# A nanobody against an Apea-like HEPN domain

A phenylalanine on a target helix, close to two arginines, was the landmark of this site. The helix also offered a histidine and a glutamate, while nearby loops supplied backbone groups and an aspartate. The target was an Apea-like HEPN domain-containing protein from Pseudomonadota, possibly just one domain of it.

Target sequence: MTINTQAFSASEWIARNTRGGVHITAETQTAVSNFTTMWNFFESALCENRASVAAFEKLMSRCQPDAFPKDIAHTLVECITFWRFRYRTPHGFGDRFSNLHFRKSDRRDLVESVLSSDTAPAADELLALMIIVYRIRNNLFHGLKSFEKLNEQTKNLDNASRCMAAILTVVPSAIVHPERQLQLANA

Starting nanobody: QVQLQESGGGLVQAGGSLRLSCAASGRISDRYPMGWFRQAPGKEREFVAAVGSSLFFTYNADSVKGRFTISRDNAKNTVSLQMNSLKPEDTAVYYCAAFLDPYASADKYHYWGQGTQVTVSS

Predicted structure:
Amino acid sequence: MTINTQAFSASEWIARNTRGGVHITAETQTAVSNFTTMWNFFESALCENRASVAAFEKLMSRCQPDAFPKDIAHTLVECITFWRFRYRTPHGFGDRFSNLHFRKSDRRDLVESVLSSDTAPAADELLALMIIVYRIRNNLFHGLKSFEKLNEQTKNLDNASRCMAAILTVVPSAIVHPERQLQLANA
Amino acid sequence: QVQLQESGGGLVQAGGSLRLSCAASGRISDRYPMGWFRQAPGKEREFVAAVGSSLFFTYNADSVKGRFTISRDNAKNTVSLQMNSLKPEDTAVYYCAAFLDPYASADKYHYWGQGTQVTVSS
């Protein structure tokens, strides 16, 4: 038995020790790592360590979505556009949307309304984005029988990470760089 | 006023390749992906591919996945569709568009080209 003194690698452990882990792409491993990091940051900084739809609604009072900087607003539009293309079908919503497994309190009707409309208010778009990210987080590893299935989520997780980063940039918190927060307060 | 102009259509044998190009005159809102729809005789217009203005990701219909590649050059205000391994089933008029939802009715699209014919002979 040889003791390895190198730093621990979650991606190497998963590749060696799980069903399908050897087939996870480097891109997927990075996407999962980025998403889990950004989610923990988001939940701690913006949701008082306890994410819920109610916490997202409370967070809305700390920002003015109609007044976000152009680069942030553009990023959020691209994020919602990605999920329109991912979740919509000619007759409503597809299996990928069903796999978010919305619970009774998760305001599925709001998310559907936003994804079906090009005129939703910016506040409704922002709330829907946070709910989608939350549903992705709740379901990422749920019922996973083979780790290589995560390769199907790479772009979904990247979109969610970009979404959380954009929100963290514009909603005041103690963790975001002080100069950045001052610039947003003066906007 | 924005106008979209397609080019690059034509006749090609099955297995061949074509590259469609679309030039936009004027400014298109950052909210709109740009891309391609197609309409075969007797069929409804269907989504083919789209790319966002940030170039972060692309969208492809399942019927063309792996064969068609969309790209966008914001400096030239153009979008292109590289079509490889063409099949007779790809025969259609191809329309460039700027659009928000691939499944919205045509009256919700903000900008359309006039179309270019692609014919794939067997």

All structures and outcomes came from computation, with nothing measured by experiment. Numbering ran sequentially along each chain, without an antibody scheme.

Initially, the binder's P33, F47, A50, Y59, F99 and P102 surrounded that phenylalanine, the target's F85. Each candidate was built on and compared with the best design so far, the parent.

## The helix face and its flanking loops

Introducing D30N + R31Q into the binder lowered its predicted affinity. In the parent's CDR1, D30 had touched the target's H74, while R31 lay against V77, near R84, and formed a salt bridge with E125. Both charges disappeared, but no reliable pose emerged to show what mattered.

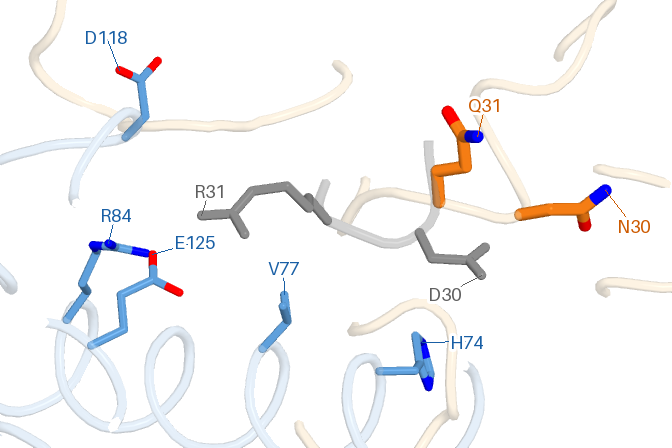
D30N + R31Q overlaid on the parent's pose near target H74, V77 and E125, with old side chains gray, new ones orange and target residues blue. Dashes in these pictures mark polar contacts in a single prediction; some don't hold up in repeat predictions, and the text doesn't count them.

In this binder, R31K + G52M + L100R boosted predicted binding, and the candidate became the parent. K31 kept the target's V77, giving up both the E125 salt bridge and the like-charge approach to R84. Methionine in CDR2 rested against E78, which glycine had only grazed. R100 in CDR3 hydrogen-bonded to the backbone of the target's D118, perhaps offsetting its own proximity to R84.

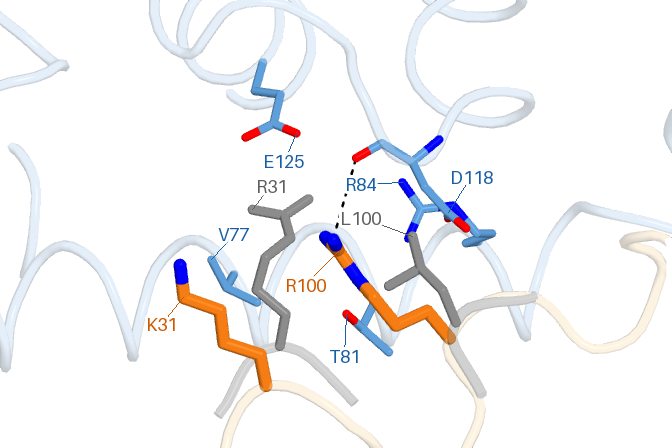
R31K + L100R with target V77, R84, D118 and E125.

With M52L + Y103F, the modelled association seemed to deteriorate sharply. The binder's M52 had contacted the target's E78, and Y103 had covered R88, T89 and P90. Both substitutions were chemically mild, and without a trustworthy pose the drop went unexplained.

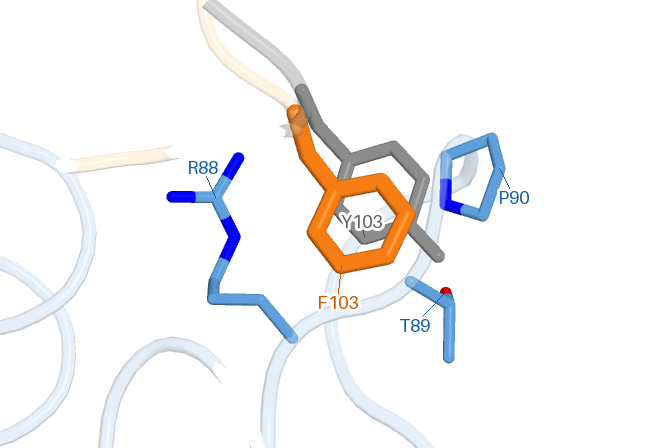
Y103F beside target R88, T89 and P90.

## Around the target's F85

Put simply, A50E + P102K was predicted to make this binder stick far less tightly. Both original residues had touched the target's F85. No convincing pose formed, plausibly because charged groups were costly to bury against an aromatic ring.

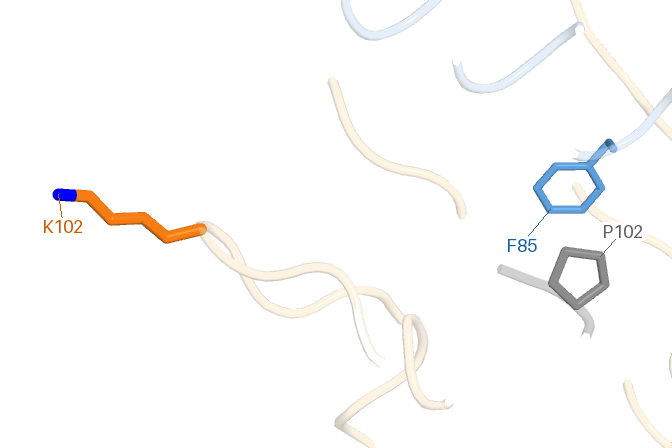
P102K overlaid on the parent's pose at target F85.

Predicted binding after P33L + F56G + F57N + Y103F was much stronger, and this candidate became the parent. L33 retained the target's T81 and F85, and F103 held R88, T89 and P90 without a hydroxyl. Removing the CDR2 rings gave up the target's R162 and K155, while the binder's M52 gained H74 and V77, and Y59 gained T81. Less bulk may have let CDR2 settle along the helix, though no substitution was tested alone.

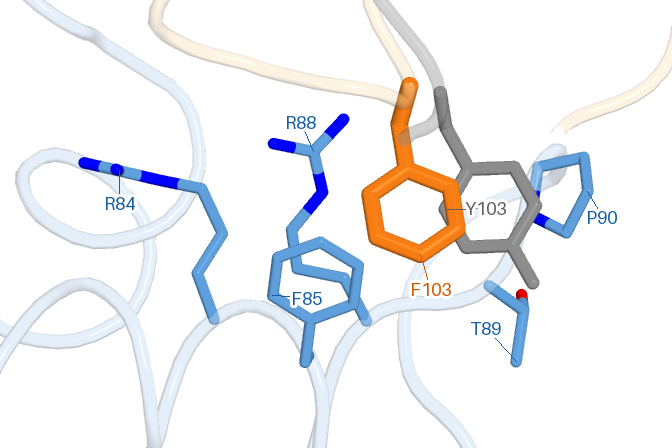
Y103F with target F85, R88, T89 and P90.

Introducing L33G + Y59H + D101V greatly lowered predicted affinity and left no dependable pose. The binder's L33 and Y59 had covered the target's T81 and F85, Y59 had hydrogen-bonded to the F82 backbone, and D101 had paired with R88. Glycine and histidine offered less nonpolar surface, and valine could not form a salt bridge.

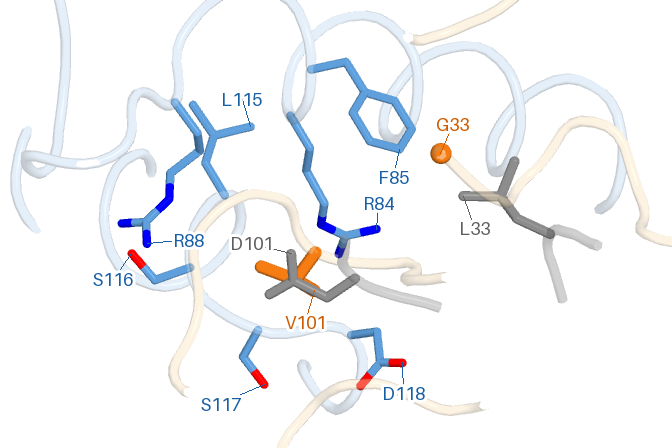
L33G + D101V near target R84, F85 and R88.

In this binder, D30N + F103R severely reduced modelled binding, with no credible pose. D30 had touched the target's H74, and F103 had rested on the R88–P90 loop. An arginine there may have been repelled by the target's R84 and R88.

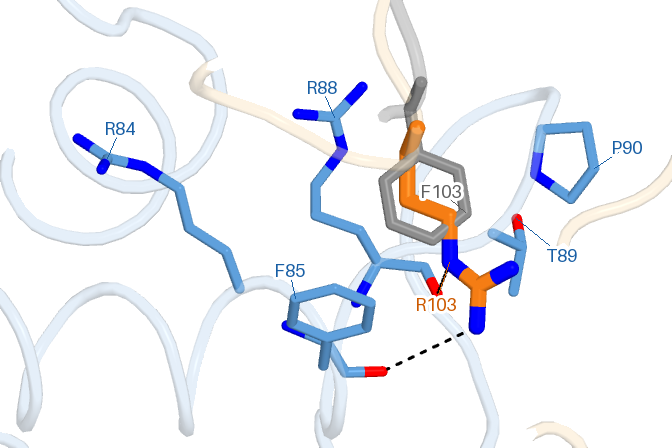
F103R near target R84, R88, T89 and P90.

With G56Y + Y59I, the computed association seemed to worsen greatly. Y56 reached the target's R162, but I59 kept only F85, losing T81, F82 and the backbone hydrogen bond. The binder's M52 also left H74 and V77. Restored bulk at 56 or the missing ring at 59 could have unsettled CDR2.

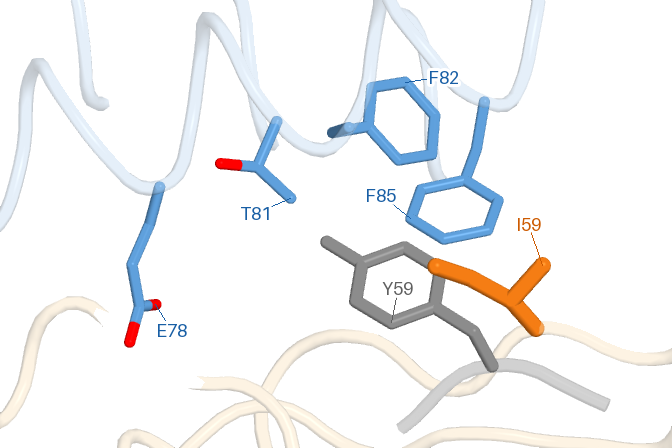
Y59I with target T81, F82 and F85.

Put simply, Y59R + R100V + D101R + Y109W was expected to loosen the binder's grip drastically, and no pose was reliable. The candidate removed the tyrosine over the target's F85 and the arginine bonded to the D118 backbone. It also put a positive charge where D101 had paired with the target's R88, probably inviting repulsion. The binder's Y109 had made no steady contact.

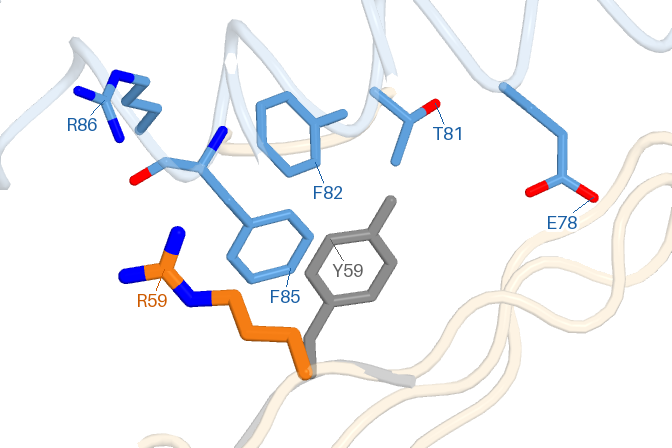
Y59R overlaid on the parent's pose near target T81, F82 and F85.

## The target's L115–T119 stretch and the helix alongside

Predicted binding after M52L + D101N was stronger, and both substitutions were carried forward. L52 kept the target's H74, V77 and E78 but lost T81. N101 exchanged the R88 salt bridge for hydrogen bonds to the backbone of L115 and S117, and the binder's F103 gained R84 and F85. An amide can donate hydrogen bonds where a carboxylate cannot, which may have suited this stretch. M52L and Y103F, unfavorable together earlier, now coexisted, so context apparently mattered.

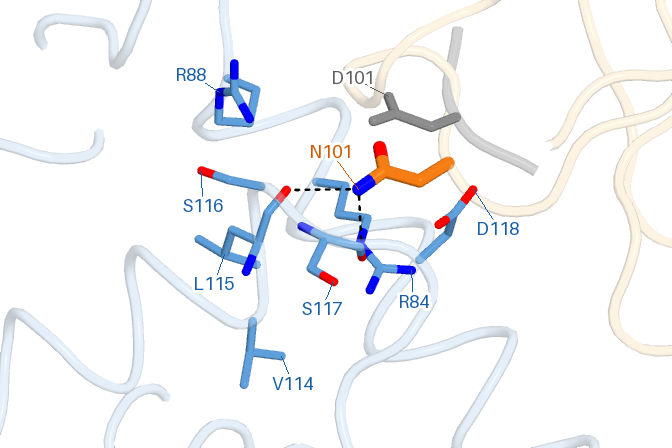
D101N with target R88, L115, S117 and D118.

Introducing Y59K + R100F + F103W sharply lowered predicted affinity. The pose shifted: F100 spread over the target's R84 and S116–D118, but W103 lost R84, F85 and R88, and K59 kept only F85. The binder's L52 lost its helix contacts. Larger rings in CDR3 may have displaced the rest of the interface.

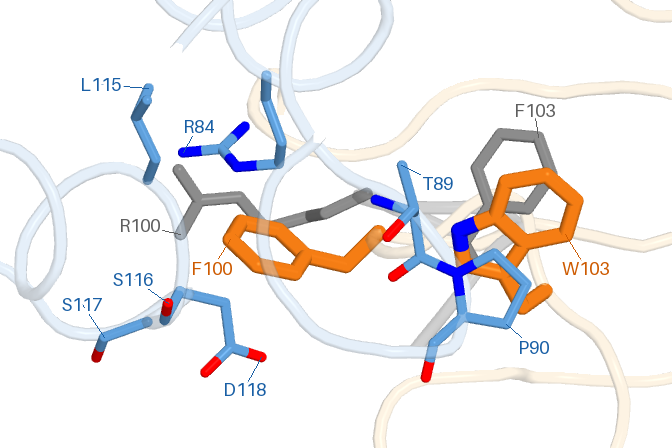
R100F + F103W near target R84, T89, P90 and D118, with the old binder overlaid on the new pose.

In this binder, L55S + D107S boosted predicted binding, making a new parent. Neither position had touched the target steadily. Now S55 met the target's E78 and S107 hydrogen-bonded to D118, although the binder's Y59 lost its backbone bond to F82. Small hydroxyl side chains plausibly suited these acidic partners, and removing the binder's aspartate may have eased repulsion.

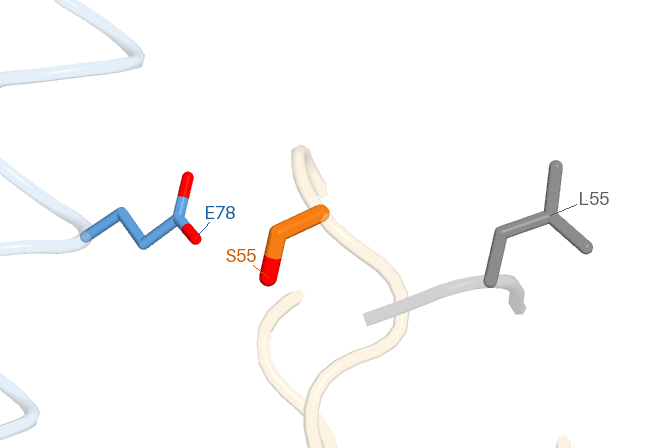
L55S beside target E78, with the old binder overlaid on the new pose.

With L52I + Y59W + N101S, the modelled association seemed to deteriorate considerably. I52 traded the target's V77 for T81, and W59 added F82. S101, however, only brushed D118, and the binder's F103 left R84 and F85. Serine was probably too short to make asparagine's backbone bonds.

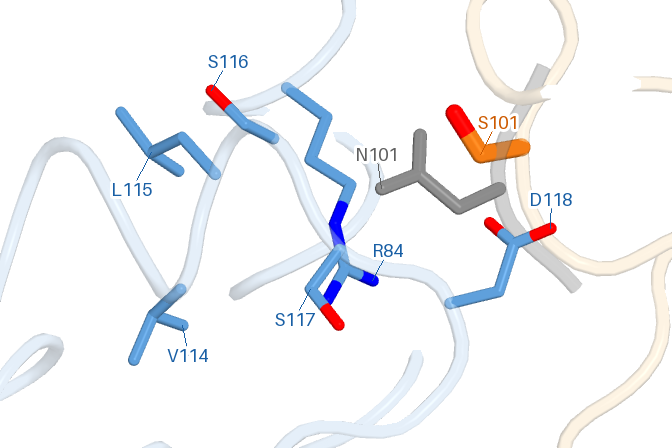
N101S with target R84, L115, S117 and D118.

## The target's R84–P90 turn and the edges of the site

Put simply, R27N + R100H + F103L + Y109W was predicted to weaken the binder's hold greatly. N27 removed a like charge near the target's K70, and H100 contacted D118 more closely. Yet L103 lost R84 and F85 despite a backbone hydrogen bond with R88, and W109 kept T119 but lost D118. Leucine may have lacked the breadth of a flat ring.

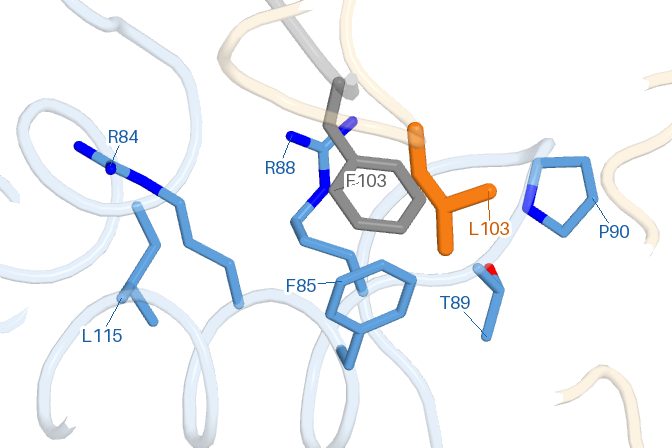
F103L with target R84, F85, R88 and T89.

Computed binding after D30N + N57T + F103M + K108E was much weaker. N30 preserved the hydrogen bond to the target's H74, but T57 lost the one to E78. M103, like leucine, let go of R84 and F85. E108 made no steady contact and added negative charge where lysine had skimmed the target's D118.

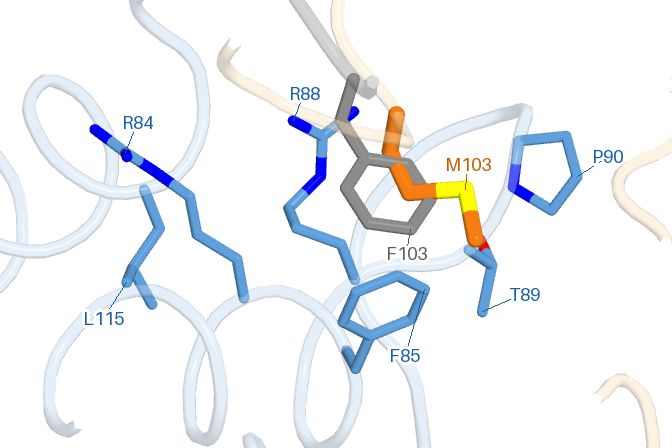
F103M with target R84, F85, R88 and P90.

Introducing R27K + L52F + S54E + Y59E cut predicted affinity steeply. K27 no longer approached the target's K70, and E54 still touched H74. F52 exchanged V77 for T81, while E59 kept only F85. Two added carboxylates around the target's E78, with the tyrosine ring gone, probably matched this helix poorly.

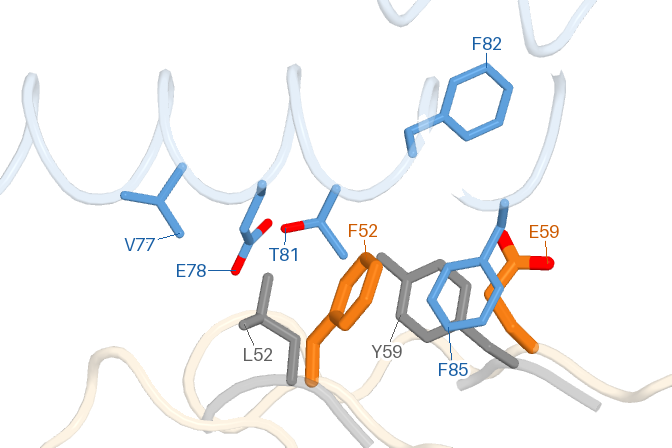
L52F + Y59E with target V77, E78, T81 and F85.

In this binder, L33H + Y59H + N101F + Y109R strongly reduced predicted binding, and no pose could be trusted. Polar histidines replaced the cover on the target's T81 and F85, phenylalanine could not reproduce N101's hydrogen bonds, and arginine replaced a ring lying on D118 and T119. Any of these might have contributed.

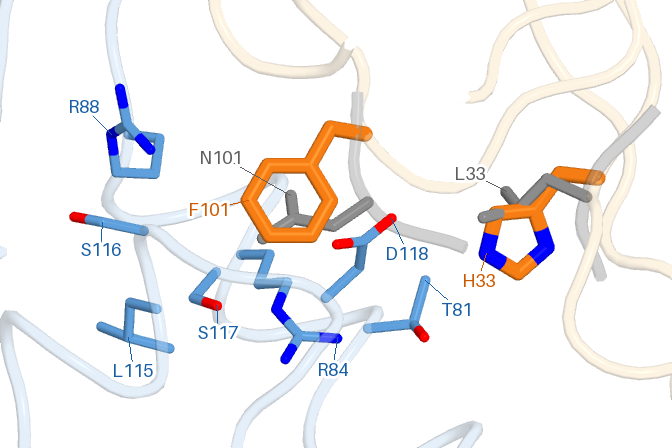
L33H + N101F near target T81, R84, L115 and S117.

With S54R + N101D, the modelled association seemed to deteriorate. R54 kept the target's H74 and reached K70, a like charge. D101 recovered the R88 salt bridge but lost the bonds to the L115 and S117 backbone. This again suggested a preference for the amide, although R54 could have shared the blame.

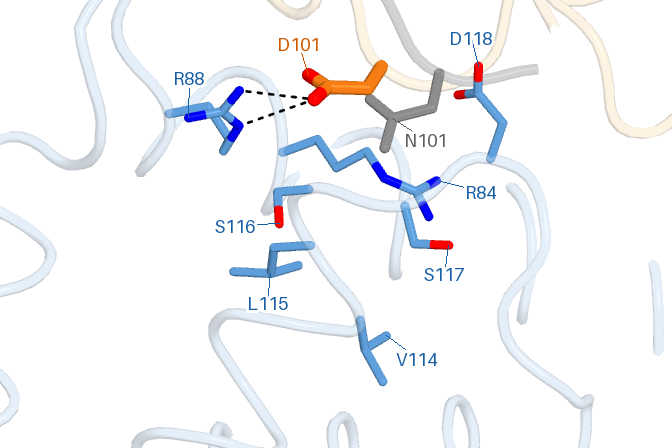
N101D with target R88, L115, S117 and D118.

## What this target wanted

The best design was the parent established by L55S + D107S. It carried R31K + P33L + G52L + L55S + F56G + F57N + L100R + D101N + Y103F + D107S, and was predicted to bind far better than the starting nanobody, with a confidently modelled interface.

Final sequence: QVQLQESGGGLVQAGGSLRLSCAASGRISDKYLMGWFRQAPGKEREFVAAVLSSSGNTYNADSVKGRFTISRDNAKNTVSLQMNSLKPEDTAVYYCAAFRNPFASASKYHYWGQGTQVTVSS

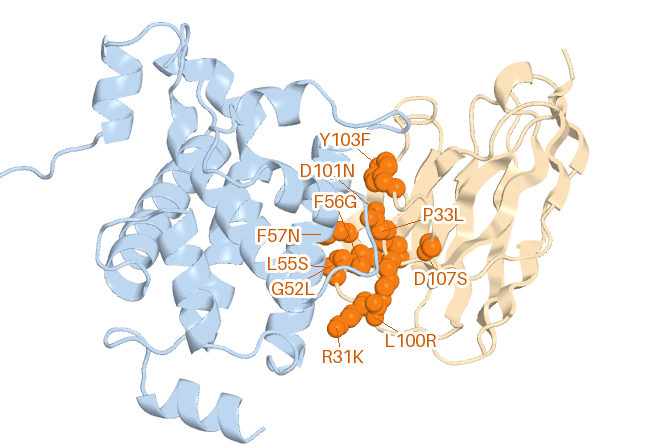
The final complex, with the target pale blue, the binder pale orange and substituted side chains as orange spheres.

The predictions favored nonpolar cover for the target's F85, from the binder's L33, F47, Y59, P102 and F103. Tyrosine at 59 and phenylalanine at 103 outlasted every replacement tried, though those always came with other substitutions.

Along the helix, they favored leucine at binder position 52 against the target's V77 and E78, and small or polar residues at 55–57, with N57 hydrogen-bonding to E78. Across the site, the preferred partners were neutral hydrogen-bond donors: the binder's N101 for the target's L115 and S117 backbone, and S107 for D118, with Y109 lying alongside.

The predictions disfavored charges against the target's F85, positive residues at binder positions 101 and 103 near the target's R88, and renewed bulk at 56. Salt bridges appeared dispensable, since the best design had given up both of its original ones.